The binder covers a mostly helical surface of AAEL012544-PA, a protein from Aedes aegypti, where two helical stretches and the loop between them present hydrophobic side chains among lysines and arginines. The structures and binding outcomes described here all come from computation, and none is measured.

The target sequence, which may be a single domain of the protein: MATADAKMNPSISSAGVQAGTPKTLNFGVFENYVAGDDFEVYEERMTQHFLLHDVPEERKVAFLLTPLGMDTYAILKKLLQPVNPSTKRYERLVLTLKRHFRQK

The starting design, a nanobody of 121 residues: QVQLVETGGGSVQAGDSLTLSCAASERTSSFAALGWYRQVPGKEREPVAALLRFLDEANYADSVEGRFTISRDNAKNTMYLRMSSLKPEDTAVYYCAAIAMRSGLKLYMYWGQGTQVTVSS

Structure prediction before any mutation:
Amino acid sequence: MATADAKMNPSISSAGVQAGTPKTLNFGVFENYVAGDDFEVYEERMTQHFLLHDVPEERKVAFLLTPLGMDTYAILKKLLQPVNPSTKRYERLVLTLKRHFRQK
Amino acid sequence: QVQLVETGGGSVQAGDSLTLSCAASERTSSFAALGWYRQVPGKEREPVAALLRFLDEANYADSVEGRFTISRDNAKNTMYLRMSSLKPEDTAVYYCAAIAMRSGLKLYMYWGQGTQVTVSS
Repeated sequence: MATADAKMNPSISSAGVQAGTPKTLNFGVFENYVAGDDFEVYEERMTQHFLLHDVPEERKVAFLLTPLGMDTYAILKKLLQPVNPSTKRYERLVLTLKRHFRQK
Repeated sequence: QVQLVETGGGSVQAGDSLTLSCAASERTSSFAALGWYRQVPGKEREPVAALLRFLDEANYADSVEGRFTISRDNAKNTMYLRMSSLKPEDTAVYYCAAIAMRSGLKLYMYWGQGTQVTVSS
């Protein structure tokens, strides 16, 4: 018998209780890079952050690019044209930045 | 002060190959990057290919990947763009460009005067 298929009390649909809160991945926050600082030191500290928070390989590029700041990101874009920095592997981006800032 | 001079442009048929050259007044090994851009009248200049010096890494626009190859000859202070399987859409003025690091770690961009490439169907 389809009592639930009969004319339903709206209370069943009004019990649209939301499923549990979606799980959010949190890999912590890392300090912004200041253009001109020793990028090798910055990268060493970021590597420790990845270890501490178990940051997966596929997240490392976004994690690196986010705190770079506008000036550093613009440098990277100019050096890597025509490709977008986000399409490069983490190791290539790190090498590019290390070489650029090592020339002090 | 940096002077870049393009040569090798011209008119060709679709499917042909053409090689552009860019002679630099400074050693090509002194630039952070070397590249080729192109411009169709009425549109903005767009990047086509670039060579990142420190990693000897070439990057290409999607529209030319697999058909164009950028290279350099440091002994001749010359950069090249070998263009194969040319299409009418490749018709443009091609500019060579160099990115140099100058005082204060700033990047400066230098341009050649351009060379015309015309591809007829």

Numbering runs sequentially along each chain and follows no antibody scheme. On the target, one helical stretch carries I75, K78 and L79, the loop carries Q81, P82, V83 and K88, and the other stretch runs from R92 to F101. The binder's CDR2 reaches the loop and both helices, its CDR3 lies against the first helix and the end of the second, and framework residues Y37, P47 and A61 meet the loop. Each variant is built on and compared with the working design, the best one so far.

The first variant, F54N, replaces a CDR2 phenylalanine that lies against the target's R99. Predicted binding is much weaker, and the complex has no reliable pose. Losing the ring's contact with the arginine may matter in this setting, but that does not show that the position needs a ring.

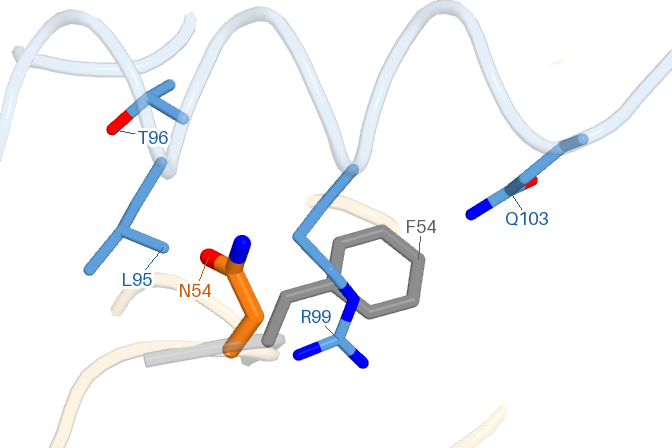
F54N overlaid on the earlier pose near target L95, T96 and R99, with the old side chain gray, the new one orange and target residues blue. The close-ups each come from a single predicted structure, whose polar contacts are dashed; the text goes by what most predictions agree on, which may be fewer bonds.

L55Y changes the next CDR2 residue, a leucine resting on the target's R92, L95 and T96. The variant ranks far lower and cannot be placed with confidence. A long, rigid ring probably fits poorly where the compact leucine meets the helix.

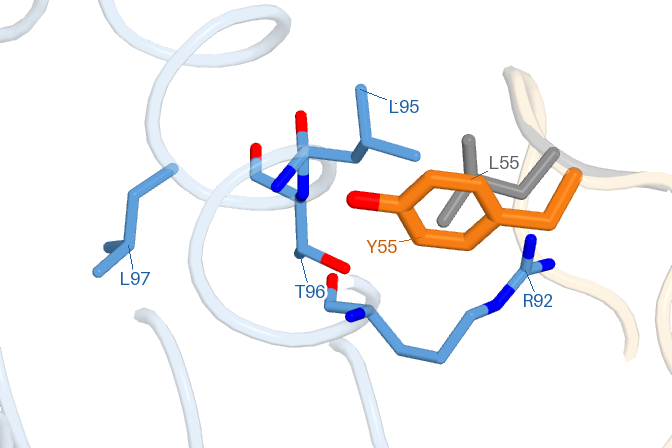
L55Y overlaid on the earlier pose, with target R92, L95 and T96.

Binder N59, in CDR2, touches the target's V83 and hydrogen-bonds to K88. With N59E, predicted affinity decreases sharply and the binding mode becomes uncertain. An acid beside a lysine looks attractive, but glutamate is longer and cannot donate a hydrogen bond as the amide can, and either difference could hurt.

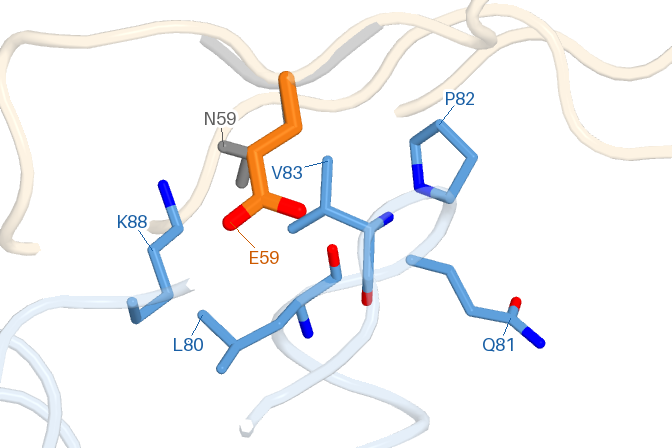
N59E overlaid on the earlier pose, with target L80, V83 and K88.

In CDR3, L107W enlarges a leucine that sits against the target's I75 and K78. This variant ranks much lower, with no dependable pose. The indole is likely too bulky for the space along this helix.

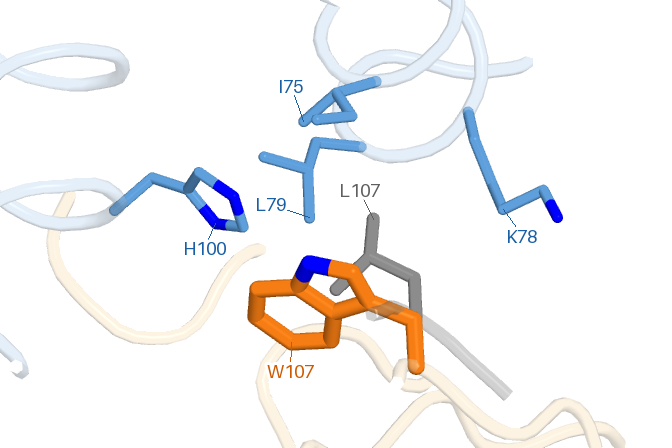
L107W overlaid on the earlier pose, with target I75, K78 and L79.

E57D shortens the CDR2 glutamate that forms salt bridges with the target's K88 and R92. Predicted binding is weaker, and the pose is no longer secure. Since the charge is unchanged, reach is the likely issue: aspartate may be too short to engage both partners.

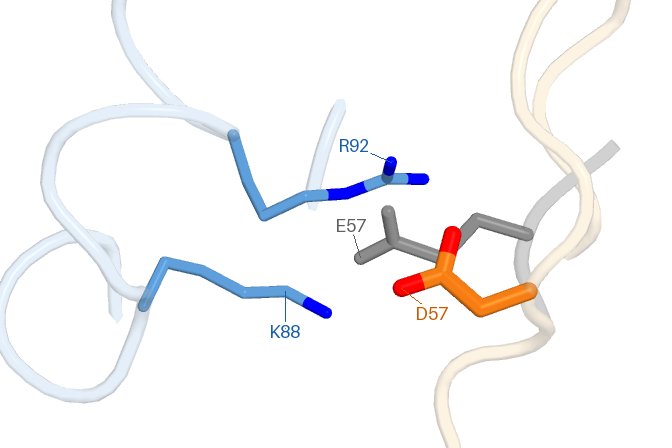
E57D overlaid on the earlier pose, with target K88 and R92.

G104P puts proline in place of a CDR3 glycine that has no consistent contact with the target. Predicted affinity increases greatly, and this variant becomes the working design. The proline's backbone hydrogen-bonds to the target's H100 while its ring lies against F101. Besides adding nonpolar contact, proline restricts the backbone and may hold the loop in a shape suited to the helix end.

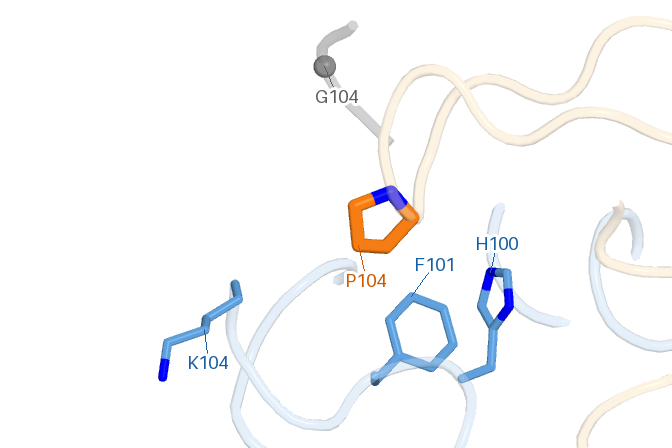
G104P, with the old binder overlaid on the new pose, beside target H100 and F101.

I99S makes a small polar residue of the CDR3 isoleucine that touches the target's K78. The variant ranks far below the working design, and its placement is unreliable. Isoleucine may both cover the lysine's hydrocarbon stem and support the binder's own loop, which serine would do poorly.

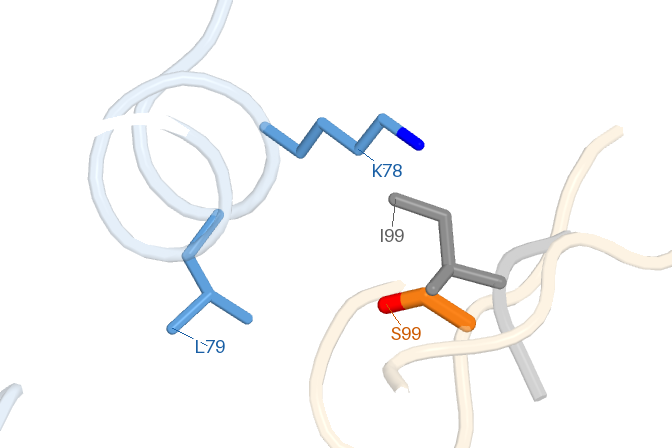
I99S with target K78 and L79.

I99G removes the same side chain, and its contact with the target's K78, altogether. Predicted binding is again much weaker, with no settled pose. Taken with the serine result, this suggests that the position needs hydrophobic bulk.

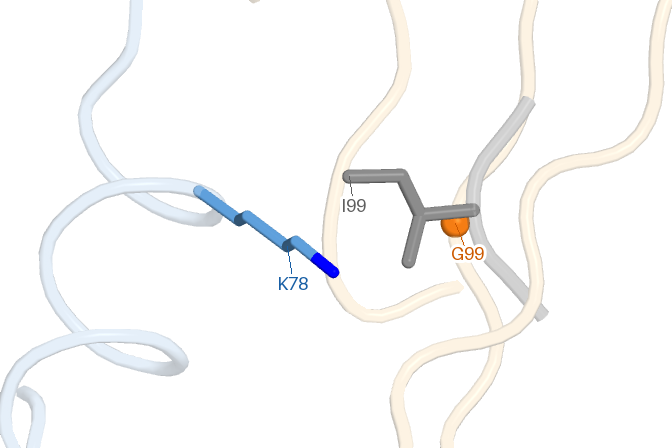
I99G with target K78.

L52M+L55F+L107F replaces three binder leucines: L52 on the target's L79, L55 on L95 and T96, and L107 on I75 and K78. Predicted affinity decreases steeply, and no trustworthy pose emerges. The loss cannot be assigned to one mutation, although rings at 55 and 107 echo the tyrosine and tryptophan variants, so crowding is plausible.

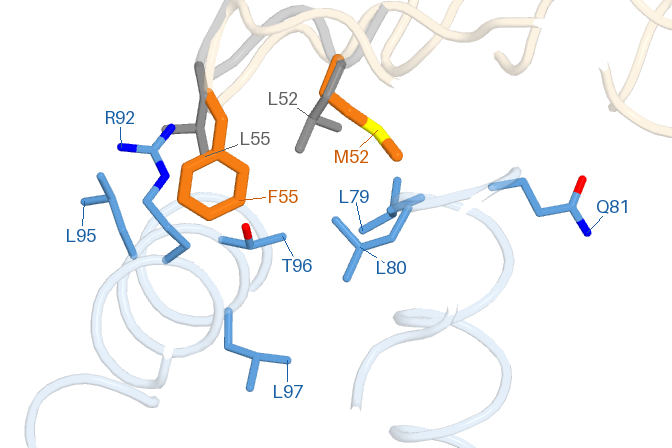
L55F and L52M overlaid on the earlier pose, with target L79, R92, L95 and T96.

N59D keeps the size of the asparagine that meets the target's V83 and K88 but turns its amide into an acid. It ranks far lower and lacks a credible pose. With both acids faring badly, length alone is an unlikely explanation. The site may need the amide's hydrogen-bond donor, or may disfavor another negative charge near binder E57.

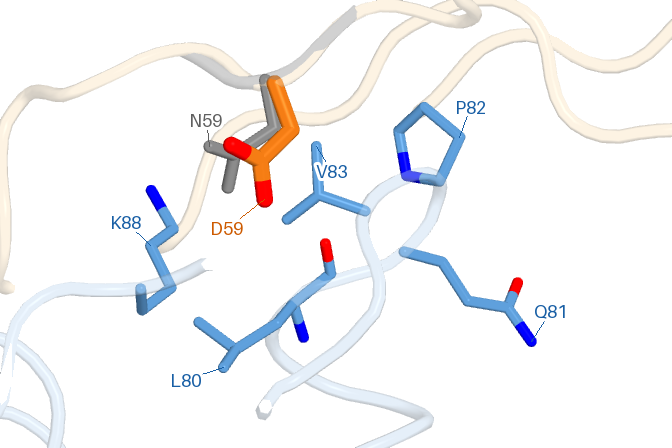
N59D overlaid on the earlier pose, with target L80, V83 and K88.

M101K alters a CDR3 methionine that leans on the target's H100. Predicted binding is stronger, and the mutation joins G104P in the working design. Lysine keeps that contact and adds a hydrogen bond to the H100 backbone, while binder L107 gains contact with the target's L79. The amine may suit the C-terminal end of this helix, where exposed carbonyls favor positive charge.

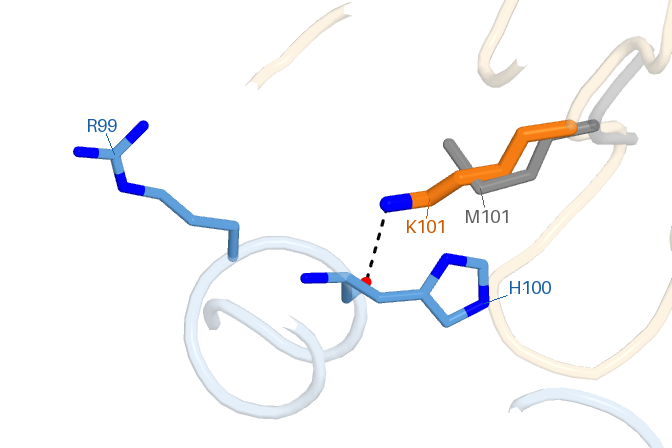
M101K with target R99 and H100.

K101Q exchanges that lysine, with its packing and backbone hydrogen bond at the target's H100, for a neutral amide. Predicted affinity decreases. Glutamine keeps both interactions and even adds a hydrogen bond to the histidine itself, so the contacts do not account for the drop. The missing positive charge is a possible cause.

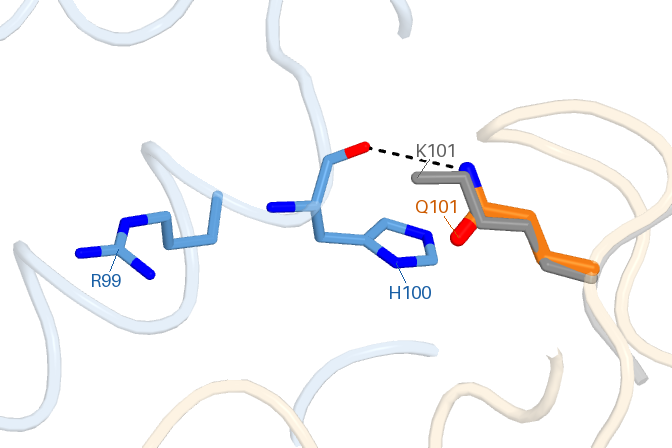
K101Q with target R99 and H100.

Binder L52, in CDR2, now touches the target's L79 and T96, and L52F gives it an aromatic ring. The variant ranks lower. Phenylalanine reaches the same residues, but binder L107 loses its contact with L79, suggesting that the larger side chain disturbs the packing around that target leucine.

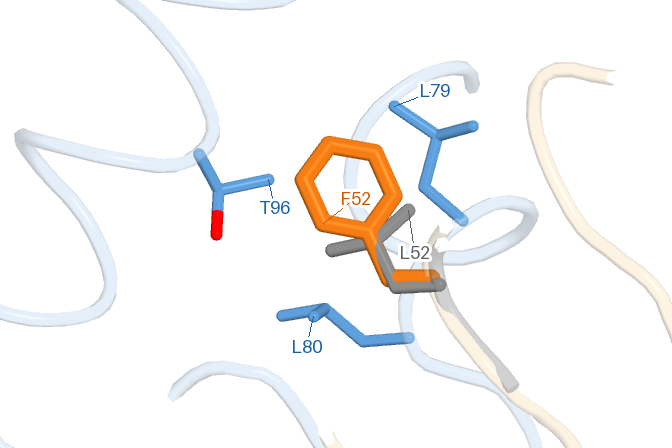
L52F with target L79, L80 and T96.

L105I moves the branch point of a CDR3 leucine that contacts the target's A35, in a loop, and F101. Predicted binding is about the same, so the leucine stays. Isoleucine retains A35 and loses F101, which implies that the latter contact contributes little from this position.

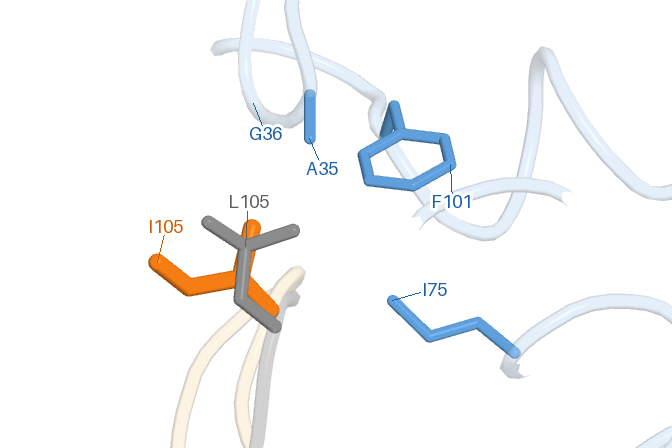
L105I with target A35 and F101.

N59T+P104Q+L105G changes the binder's asparagine at target V83 and K88, its proline at H100 and F101, and its leucine at A35 and F101. Predicted binding is far weaker, and the pose is in doubt. Losing the amide or loosening CDR3 could each be responsible, and this variant cannot separate them.

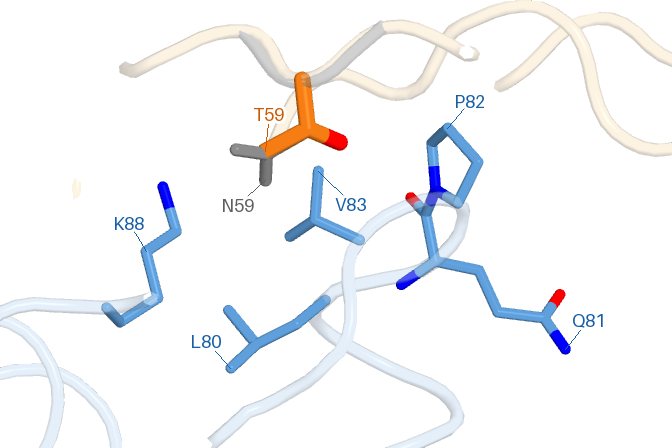
N59T overlaid on the earlier pose, with target L80, V83 and K88.

A32V+A33V+F54S combines two CDR1 mutations with one in CDR2. Binder A32 only grazes the target's L79, A33 makes no regular contact, and F54 lies against T96 and R99. Predicted affinity increases, and all three mutations enter the working design. Both valines now pack against L79, and S54 touches R99 and hydrogen-bonds to it through its own backbone. Binder A50 also picks up the target's Q81, while binder I99 loses K78 and L107 loses L79. Fuller enclosure of L79 by CDR1 is a plausible reason, but no mutation is isolated. The ring at 54 is dispensable here, and the contacts leave open why asparagine fared so badly in the starting design.

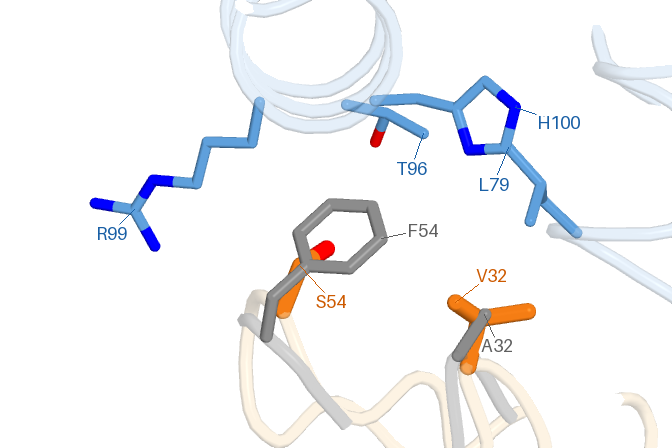
F54S and A32V with target L79, T96 and R99.

L105K puts a charge on the binder position that touches the target's A35 and F101. The ranking is essentially unchanged, and leucine is kept. Like isoleucine, lysine holds A35 and gives up F101. The position probably lies at the rim of the interface, where an amine can stay in water.

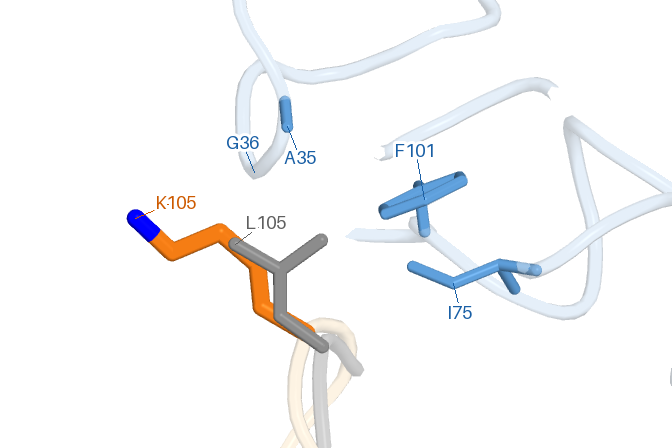
L105K with target A35 and F101.

E57N makes the binder's salt-bridge partner for target K88 and R92 both shorter and neutral. Predicted affinity decreases greatly, leaving no convincing pose. Aspartate's smaller loss, though in an earlier design, suggests that charge matters here as well as reach.

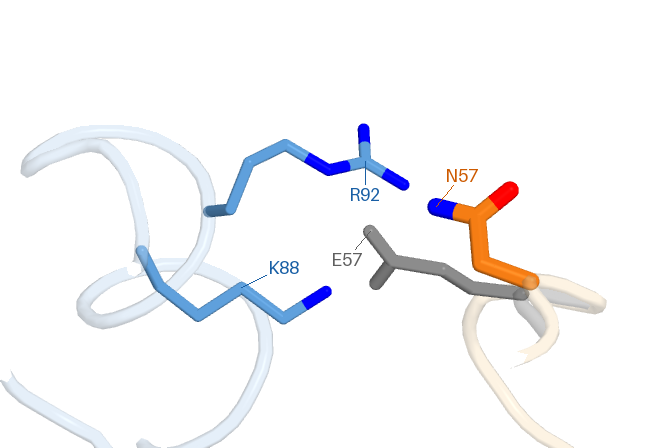
E57N overlaid on the earlier pose, with target K88 and R92.

S54Q lengthens the serine that touches the target's R99 and bonds to it through the binder's backbone. Predicted affinity hardly changes, and serine remains. Glutamine preserves both interactions, and binder L55 gains contact with the target's T96 and R99 to no evident benefit. A hydrogen bond made by the backbone may explain why either side chain serves.

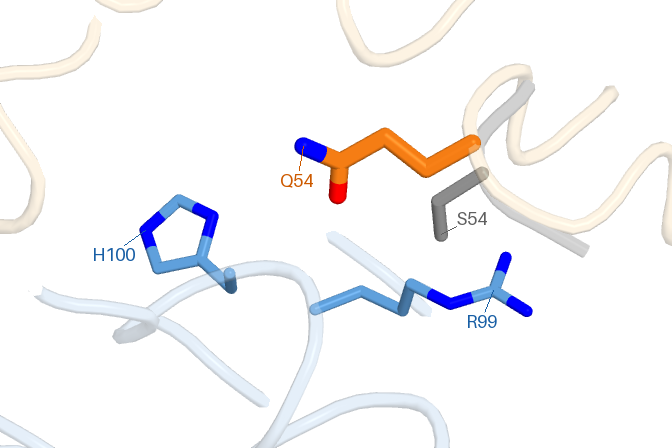
S54Q with target R99 and H100.

The best design overall carries A32V+A33V+F54S+M101K+G104P. It ranks far higher than the starting design, and its interface is predicted with confidence.

Its sequence: QVQLVETGGGSVQAGDSLTLSCAASERTSSFVVLGWYRQVPGKEREPVAALLRSLDEANYADSVEGRFTISRDNAKNTMYLRMSSLKPEDTAVYYCAAIAKRSPLKLYMYWGQGTQVTVSS

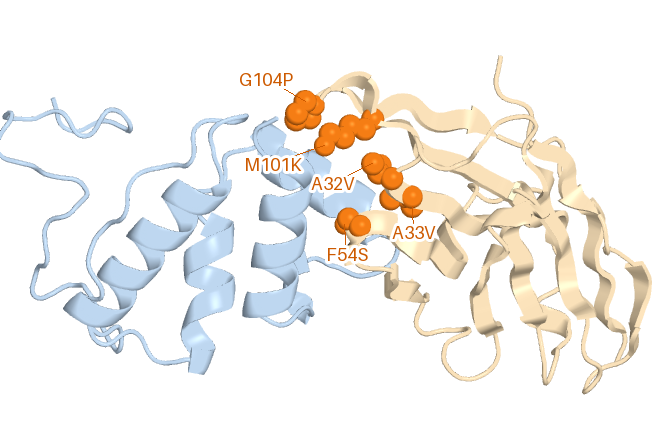
The final complex, with the target pale blue, the binder pale orange and side chains that differ from the start as orange spheres.

On this target, the predictions favor aliphatic side chains of moderate size against the helices. Binder V32, V33 and L52 surround the target's L79, binder L55 meets R92 and L95, and binder L107 meets I75 and K78. Every variant with an aromatic residue at 52, 55 or 107 ranks lower. Binder position 99 is best left as isoleucine rather than trimmed, although its contact with K78 is absent from the final model.

Around the target's loop, the predictions favor glutamate at binder 57, long enough and charged to bridge K88 and R92, and asparagine at 59, which in the final model touches V83 and hydrogen-bonds to K88 and the L80 backbone. Acids at 59 are best avoided despite the nearby lysine. Binder Y37, P47, A50 and A61 cover the target's Q81 and P82, but no variant tests them.

At the helix end formed by the target's H100 and F101, the predictions favor lysine at binder 101 and proline at 104, the single mutation with the largest predicted gain. There is more freedom at binder 105, which accepts leucine, isoleucine or lysine, and at 54, where serine and glutamine do equally well against the target's R99 once the CDR1 valines are present.